Nanobody variants against a cupin domain

The target was a cupin domain from Actinomycetes: MTILVEWPPGHPGLPPHRHSGPSFGYVMEGALRFELEREPERVVEAGGTFWEPGGDVIHHQDGNALSDAPTRFVVTMVCAPGQPMLTVVDEEELKERAHLRAPRPSEG

The starting nanobody, numbered sequentially along its chain, was: QLQLVESGGGLVQAGGSLRLSCTASGSPPPDGWFRQGPGKEREFVAVIILGGGNTYYVDSVKGRFTISRDNAKNTLYLQMNSLKSEDTAVYYCAALDYKDYNYAYWGKGTRVTVSS

Here is the predicted structure of the unmutated complex.
């Protein structure tokens, strides 16, 4: 499944979630915050790409890095028939797995 | 058919406070507030993560606005303190459809006017 996502300025994106299979993305406009479990957050600017393996990996951040402009990106999500495309991770599991999250840059 | 109904808007002096409410008739529950000021495009204001209660705000309202939720009443709130004239807008609640990464459901809005 391929979708176009548009986040308004400052929007944090989806809550932490998993994909049952790999996802591939391309940032058309703006800048996307991208963070996977075990990896530090990075910013993917317009013209940049990203991907994630899915499975057990938590996708922590997919929000708009810009406070003053929208971010638009295309994502293709691949999953086997009968498997969920996306599953939100509840707070109890996030607490249990917090030690797997990479140290984040200073937040201010 | 899902309906979102905002209330609590009105006229208030700068520095004052208002509390907005948004009640939903079903699922998905509302999770976000947006606003549209005169002559401006609609902008994100605040979101609360369902299940966990984590909150996020646009920079211009951080420290002044508080989003919250009463799950039993299926009602989303926005407490607005230290209001400024630039907060004058129609405020909308919305519900995110995770399948489409899109806010597919919107209320009709409630008007907030902040006078100096």
């Amino acid at each position: 499944m391929t979708i176009l996502v548009e986040w308004p300025p400052g929007h944090p994106g989806l809550p932490p979630h998993r994909h049952s299979g790999p996802s591939f993305g391309y940032v058309m406009e703006g800048a996307l915050r991208f963070e996977l479990e075990r990896e530090p957050e990075r910013v993917v600017e317009a013209g940049g790409t990203f991907w994630e393996p899915g499975g057990d990996v938590i996708h922590h951040q997919d929000g708009n890095a810009l406070s003053d402009a929208p971010t638009r990106f295309v994502v293709t999500m691949v999953c086997a028939p009968g498997q969920p495309m996306l599953t939100v991770v509840d707070e109890e599991e996030l607490k249990e797995r917090a030690h797997l999250r990479a140290p984040r840059p200073s937040e201010g | 058919q899902l309906q979102l109904v905002e209330s609590g808007g009105g006229l208030v002096q700068a520095g004052g406070s208002l509390r907005l409410s948004c009640t939903a008739s079903g699922s998905p529950p509302p999770d976000g507030w947006f606003r549209q000021g005169p002559g401006k495009e609609r902008e994100f204001v605040a979101v609360i993560i369902l299940g966990g209660g984590n909150t996020y705000y646009v920079d211009s309202v951080k420290g002044r606005f508080t989003i919250s939720r009463d799950n039993a009443k299926n009602t989303l709130y926005l407490q607005m303190n230290s209001l400024k004239s630039e907060d004058t807008a129609v405020y909308y609640c919305a519900a995110l459809d995770y399948k489409d990464y899109n806010y597919a459901y919107w209320g009709k809005g409630t008007r907030v006017t902040v006078s100096s």

All structures and binding outcomes described here were computed predictions, not measurements.

Step 1 made the binder mutation Gly52→Asp, and predicted affinity stayed about level with the starting design. Gly52 had only grazed the target's Glu91, and the aspartate made no lasting contact, so little seemed to be at stake. The starting design remained the current lead.

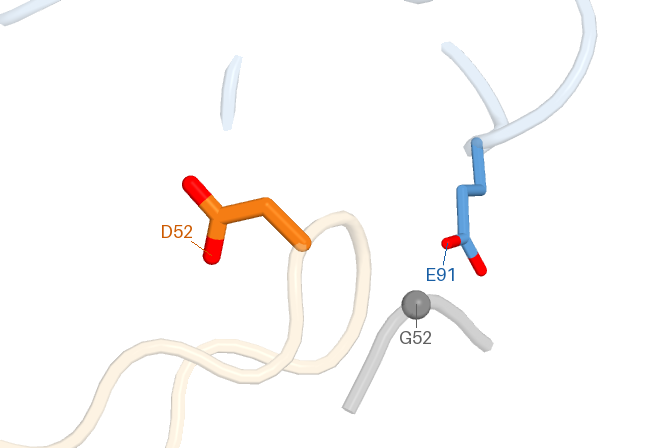
Gly52→Asp is shown with target Glu91, with the old residue in gray, the new one in orange and the target in blue. Here and below, any dashes link polar atoms that lie close in one sampled model; the text counts only contacts that most of the models share.

Binding after Leu96→Ile, in step 2, was predicted to fall. Leu96 had rested against the target's Trp7 and Leu14, and the variant could not be placed reliably. Isoleucine is as hydrophobic as leucine but branches closer to the backbone, which suggested that this patch depended on shape.

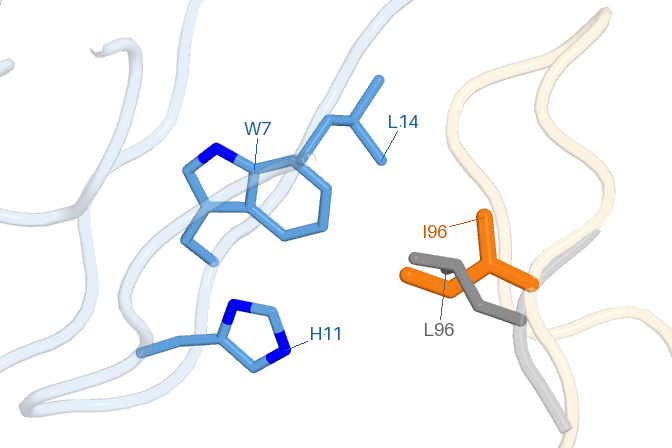
Leu96→Ile is shown with target Trp7, His11 and Leu14.

Given Val47→Ile in step 3, the binder was expected to bind worse. Val47 had sat against Pro12 in a target loop, and the variant had no dependable binding mode. There may have been no room for an extra carbon beside the proline ring.

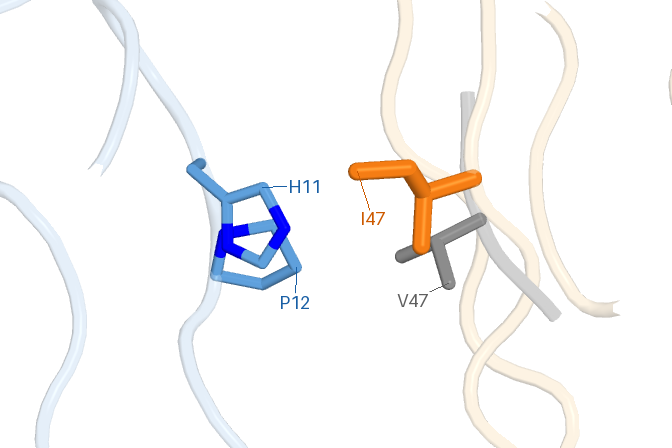
Val47→Ile is shown with target His11 and Pro12.

Step 4, Tyr56→Ile, diminished modelled affinity relative to the current lead. Tyr56 had also lain against target Pro12, and the binder's position again became uncertain. Aromatic rings stack well on proline, and a branched aliphatic chain was probably a poor substitute.

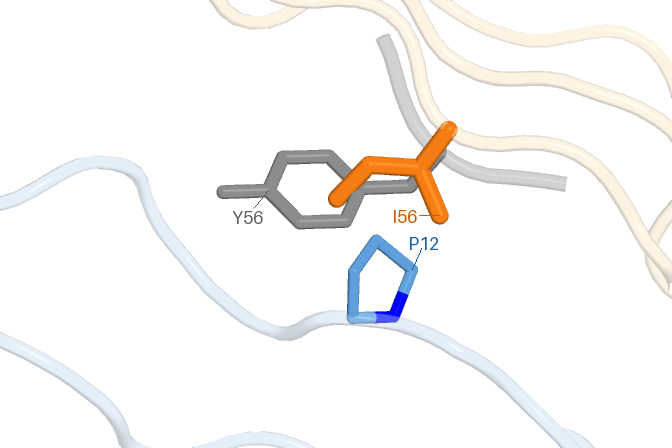
Tyr56→Ile is shown with target Pro12.

After Lys99→Leu in step 5, predicted binding improved. The lysine had brushed the target's Met1 and Ile3, and the leucine added equally light contacts with Met77, Met85 and Leu86. These nonpolar neighbours plausibly suited a hydrophobic side chain better than a charged one. This variant became the current lead.

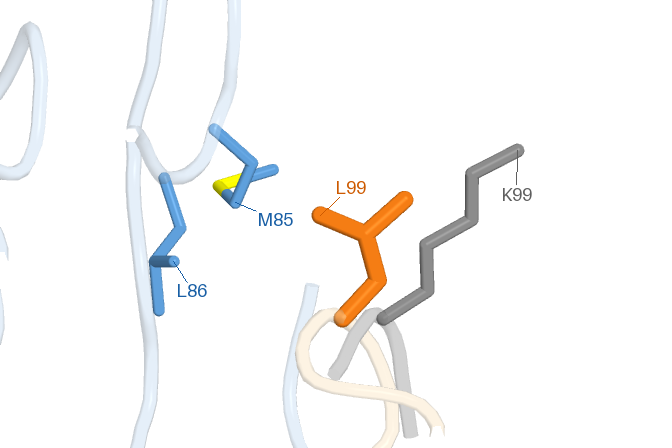
Lys99→Leu is shown with target Met85 and Leu86.

With Gly52→Lys in step 6, the binder was expected to bind worse. The lysine lay against target Glu91, which glycine had scarcely reached, but no salt bridge appeared. Accommodating a long, flexible side chain may have cost more than the contact returned.

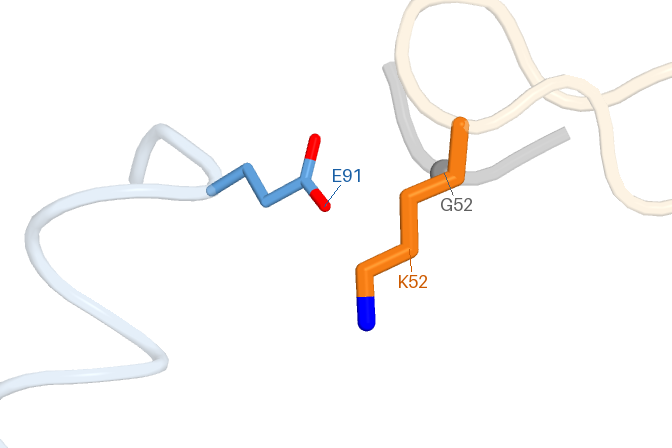
Gly52→Lys is shown with target Glu91.

Step 7, Tyr103→Phe, sharply diminished predicted affinity. Tyr103 had both pressed against the target's His11 and hydrogen-bonded to it, whereas the variant found no convincing placement. Phenylalanine lacks only the hydroxyl, so that hydrogen bond was probably an important anchor.

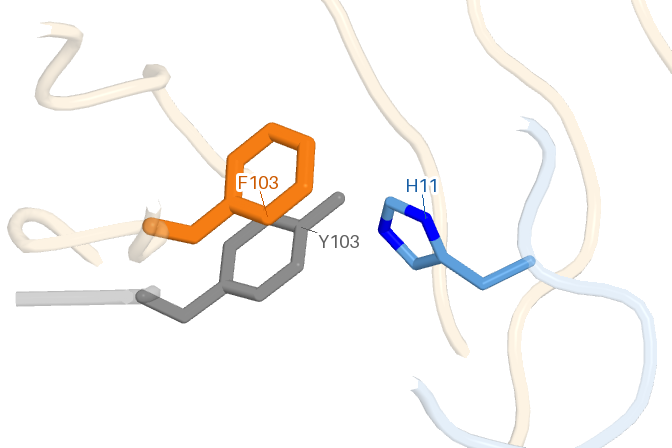
Tyr103→Phe is shown with target His11.

Modelled binding after Tyr98→Leu, in step 8, was reduced. The tyrosine had spanned the target's Leu14, Pro15 and Val88. Leucine kept Pro15 and picked up Leu86 but lost the other two, apparently unable to cover the surface as the ring had.

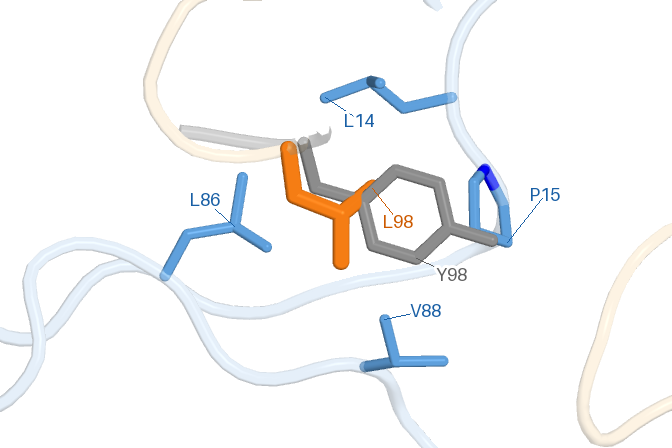
Tyr98→Leu is shown with target Leu14, Pro15, Leu86 and Val88.

Given Tyr101→Phe in step 9, the binder was predicted to bind worse. Tyr101 had nestled among the target's Ile3, Val5, Trp7, Leu14, Met77 and Leu86, and the variant could not be positioned with confidence. Such a hydrophobic site would ordinarily suit phenylalanine, so these contacts did not explain the preference for the hydroxyl.

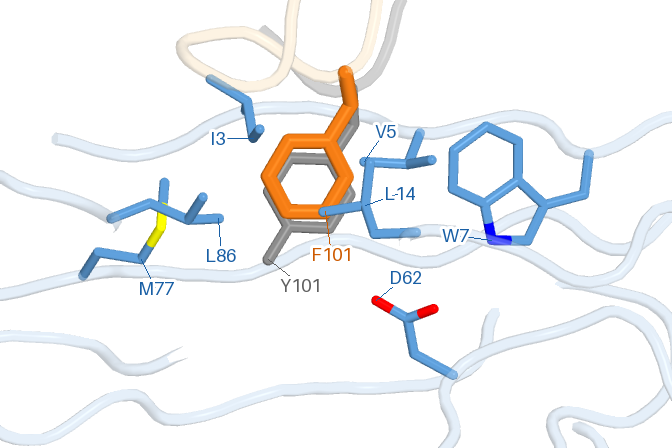
Tyr101→Phe is shown with target Ile3, Val5, Trp7, Leu14, Asp62, Met77 and Leu86.

Step 10, Leu99→Met, roughly retained the current lead's computed affinity. Methionine settled against target Met85 in place of leucine's scattered light contacts. Nonpolar character seemed to matter more here than exact shape, and Leu99 was kept.

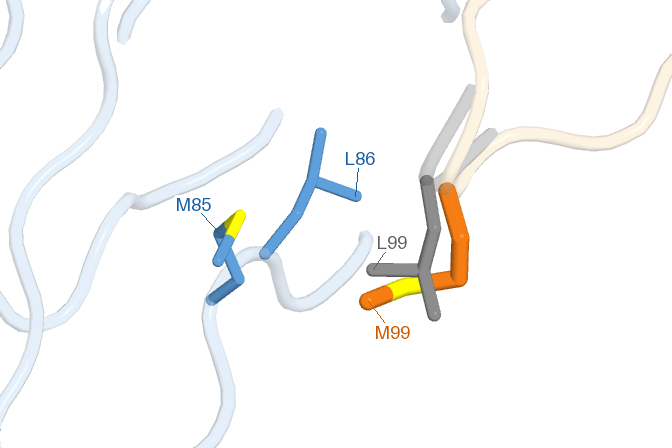
Leu99→Met is shown with target Met85 and Leu86.

After Gly52→Ala in step 11, predicted binding was essentially unchanged. A backbone hydrogen bond to target Glu91 replaced the glancing contact. A methyl group appeared to fit, but the new bond brought no clear advantage, and glycine stayed.

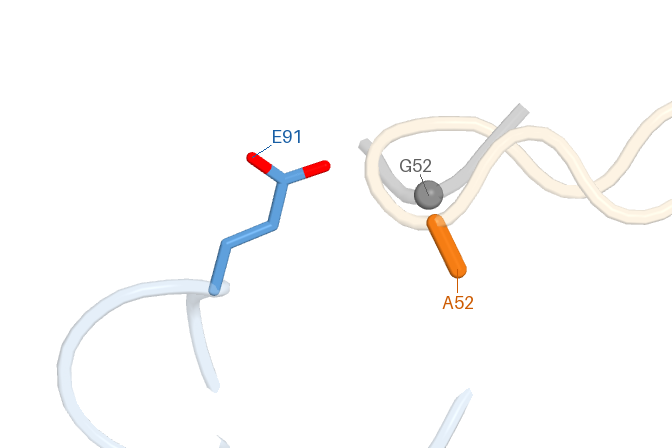
Gly52→Ala is shown with target Glu91.

With Tyr98→Trp in step 12, the binder was expected to bind far worse. Tyrosine's fit against target Leu14, Pro15 and Val88 gave way to an unreliable complex. The larger indole may not have fitted, and together with the leucine result this suggested a site particular about size and shape.

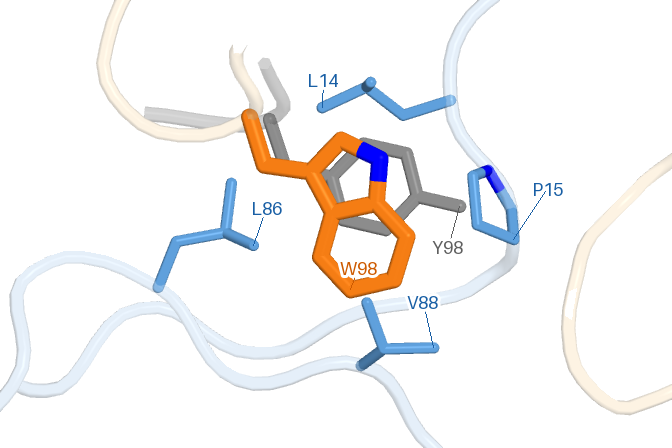
Tyr98→Trp is shown with target Leu14, Pro15, Leu86 and Val88.

Step 13 repeated Tyr56→Ile, now alongside Leu99, and modelled affinity was again diminished. This time the isoleucine could be seen resting on target Pro12, as the tyrosine had. Merely reaching the proline seemed insufficient, consistent with a preference for a flat aromatic face.

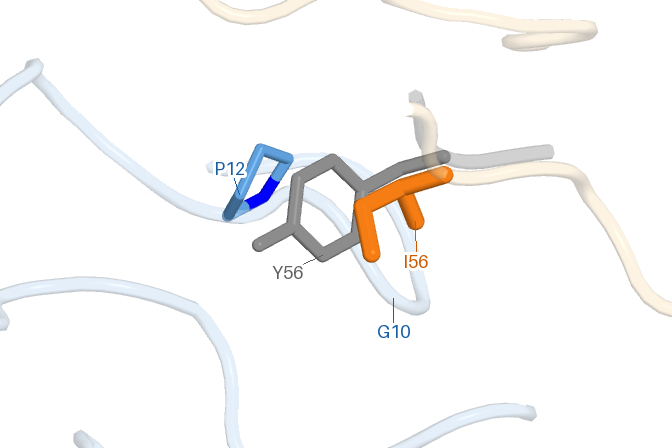
Tyr56→Ile is shown with target Gly10 and Pro12.

Predicted binding after Gly51→Thr, in step 14, improved greatly. Gly51 had only skimmed target Glu91, while threonine lightly met Pro15, Pro16, Val88, Val89, Asp90 and Glu91. Elsewhere, the binder's Leu99 closed onto target Met1. Threonine may have filled a gap between two stretches of the target, or steadied the binder's own loop by replacing a flexible glycine. The variant became the current lead, carrying Thr51 and Leu99.

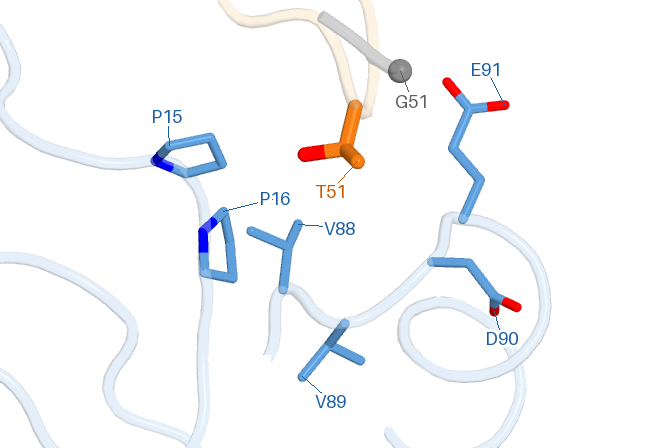
Gly51→Thr is shown with target Pro15, Pro16, Val88, Val89, Asp90 and Glu91.

Given Gly52→Asp on this new background in step 15, the binder was expected to bind much as before. Gly52 now had a backbone hydrogen bond to target Glu91, while aspartate held no stable contact. The binder also lost Leu99's packing against target Met1 and a hydrogen bond that Tyr101 had made to target His19. These interactions appeared dispensable, and the current lead stood.

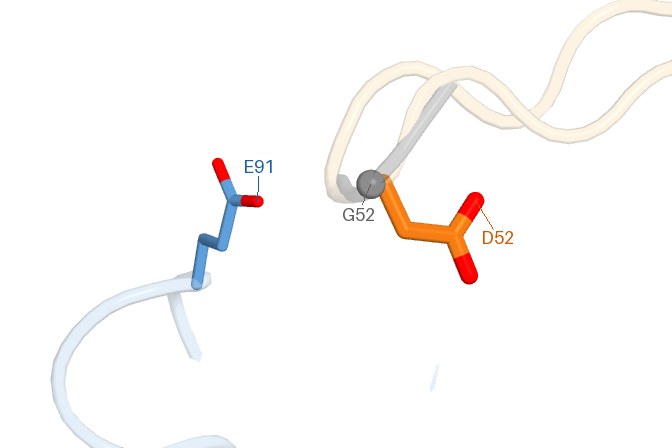
Gly52→Asp is shown with target Glu91.

Step 16, Tyr101→Leu, greatly diminished predicted affinity. Leucine still reached the target's Ile3, Val5 and Leu14, but gave up Trp7, Met77, Leu86 and the hydrogen bond to His19. The binder's Leu99 also lost its hold on target Met1 and Met85. New contacts from Thr51 to target Asp90 and from Tyr98 to target Leu86 did not compensate. Since phenylalanine had also fallen short, the site probably favored both tyrosine's ring and its hydroxyl.

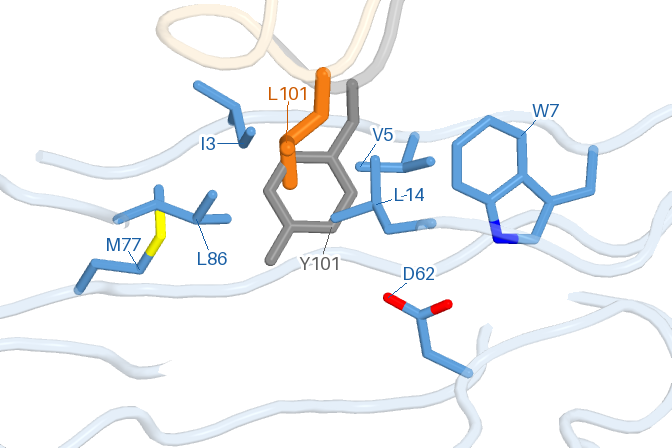
Tyr101→Leu is shown with target Ile3, Val5, Trp7, Leu14, Asp62, Met77 and Leu86.

After Asn102→Lys in step 17, modelled binding improved. Neither residue kept any consistent contact with the target. Elsewhere, the binder's Asp59 gained a hydrogen bond to target Ser67, and Tyr101 lost its bond to target His19. The contacts offered no clear explanation, and the effect may have been indirect. Lys102 joined Thr51 and Leu99 in the current lead.

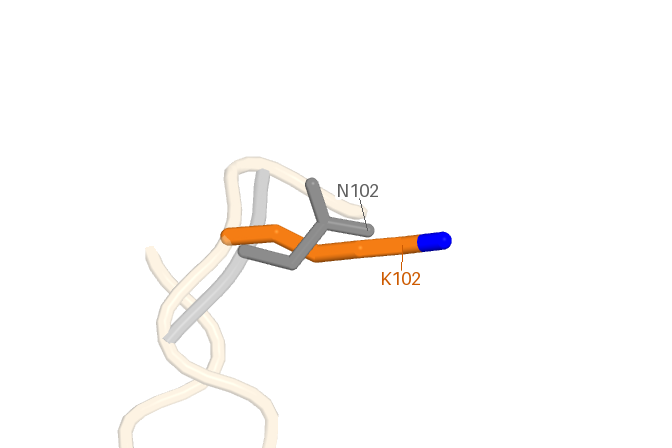
Asn102→Lys is shown with no target residue close enough to be drawn.

With Tyr98→Arg in step 18, the binder was predicted to bind far worse, and no trustworthy arrangement on the target emerged. Arginine would have brought a charge to the nonpolar surface of target Leu14, Pro15 and Val88. That likely added a chemical mismatch at a site already sensitive to shape.

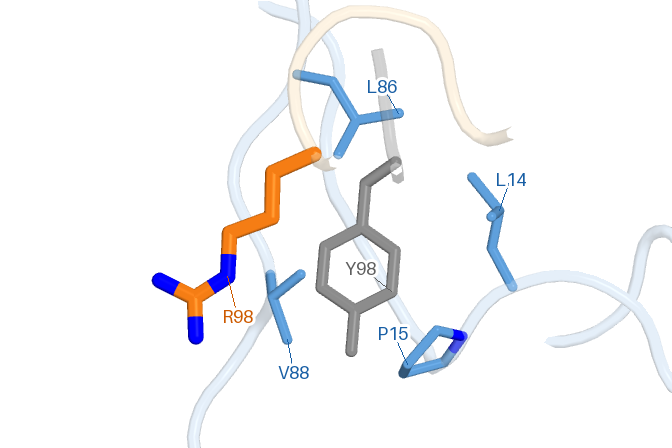
Tyr98→Arg is shown laid onto the earlier design's pose, with target Leu14, Pro15, Leu86 and Val88.

Step 19, Gly52→Tyr, diminished computed affinity. Where glycine had just brushed target Glu91, tyrosine lay against Pro16, Glu91 and Leu94, and the binder's Tyr101 regained its hydrogen bond to target His19. As with lysine, added contact did not help. Because alanine and aspartate had been tolerated, larger side chains may have strained the loop or its seating on the target.

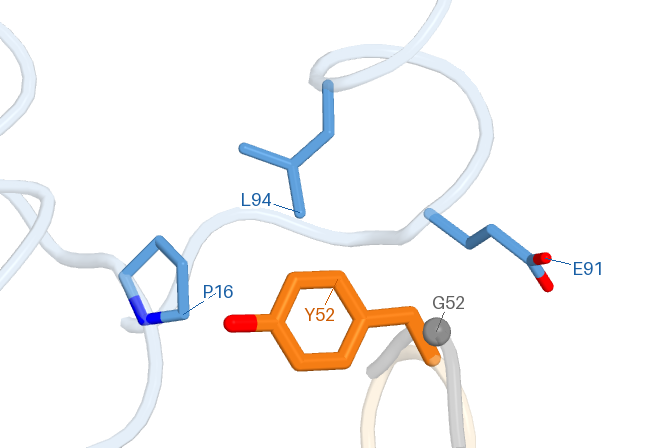
Gly52→Tyr is shown with target Pro16, Glu91 and Leu94.

The best design overall carried Gly51→Thr, Lys99→Leu and Asn102→Lys, and was predicted to bind far better than the start, with a confidently modelled interface. Its sequence was: QLQLVESGGGLVQAGGSLRLSCTASGSPPPDGWFRQGPGKEREFVAVIILTGGNTYYVDSVKGRFTISRDNAKNTLYLQMNSLKSEDTAVYYCAALDYLDYKYAYWGKGTRVTVSS

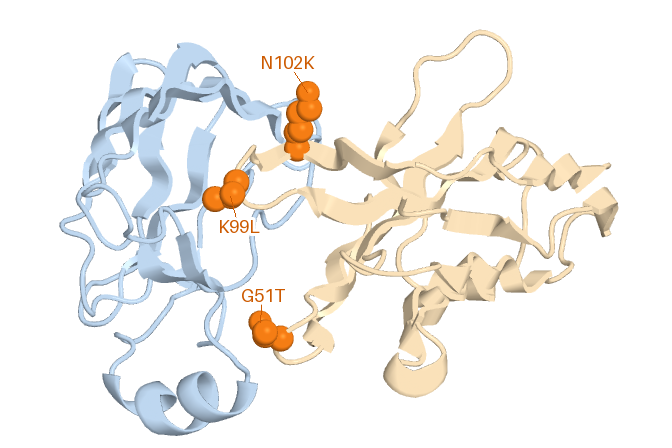
The whole final complex is shown with the target in pale blue, the binder in pale orange and the side chains that differ from the start as orange spheres.

The predictions favored a largely hydrophobic interface built around closely fitted tyrosines. The binder's Tyr101 occupied the patch formed by target Ile3, Val5, Trp7, Leu14, Met77 and Leu86. Tyr98 covered target Leu14, Pro15 and Val88, Tyr103 hydrogen-bonded to target His11, and Leu96 met target Trp7 and Leu14. The binder's Val47 and Tyr56 gathered around target Pro12, and each was preferred to isoleucine. Phe44 on target Pro8 and His11, Ile49 on target Pro12 and Pro15, and Asp59 at target Ser67 completed the interface, though none of these was varied.

Around that core, the predictions favored threonine over glycine at binder position 51, leucine or methionine over lysine at 99, and lysine over asparagine at 102, the last for unclear reasons. Position 52 did best when kept small, as glycine, alanine or aspartate. The changes they argued against were long or bulky side chains at 52, extra bulk at 47, altered branching at 96, loss of the ring at 56, a smaller, larger or charged replacement at 98, and any loss of tyrosine at 101 or 103, even to phenylalanine.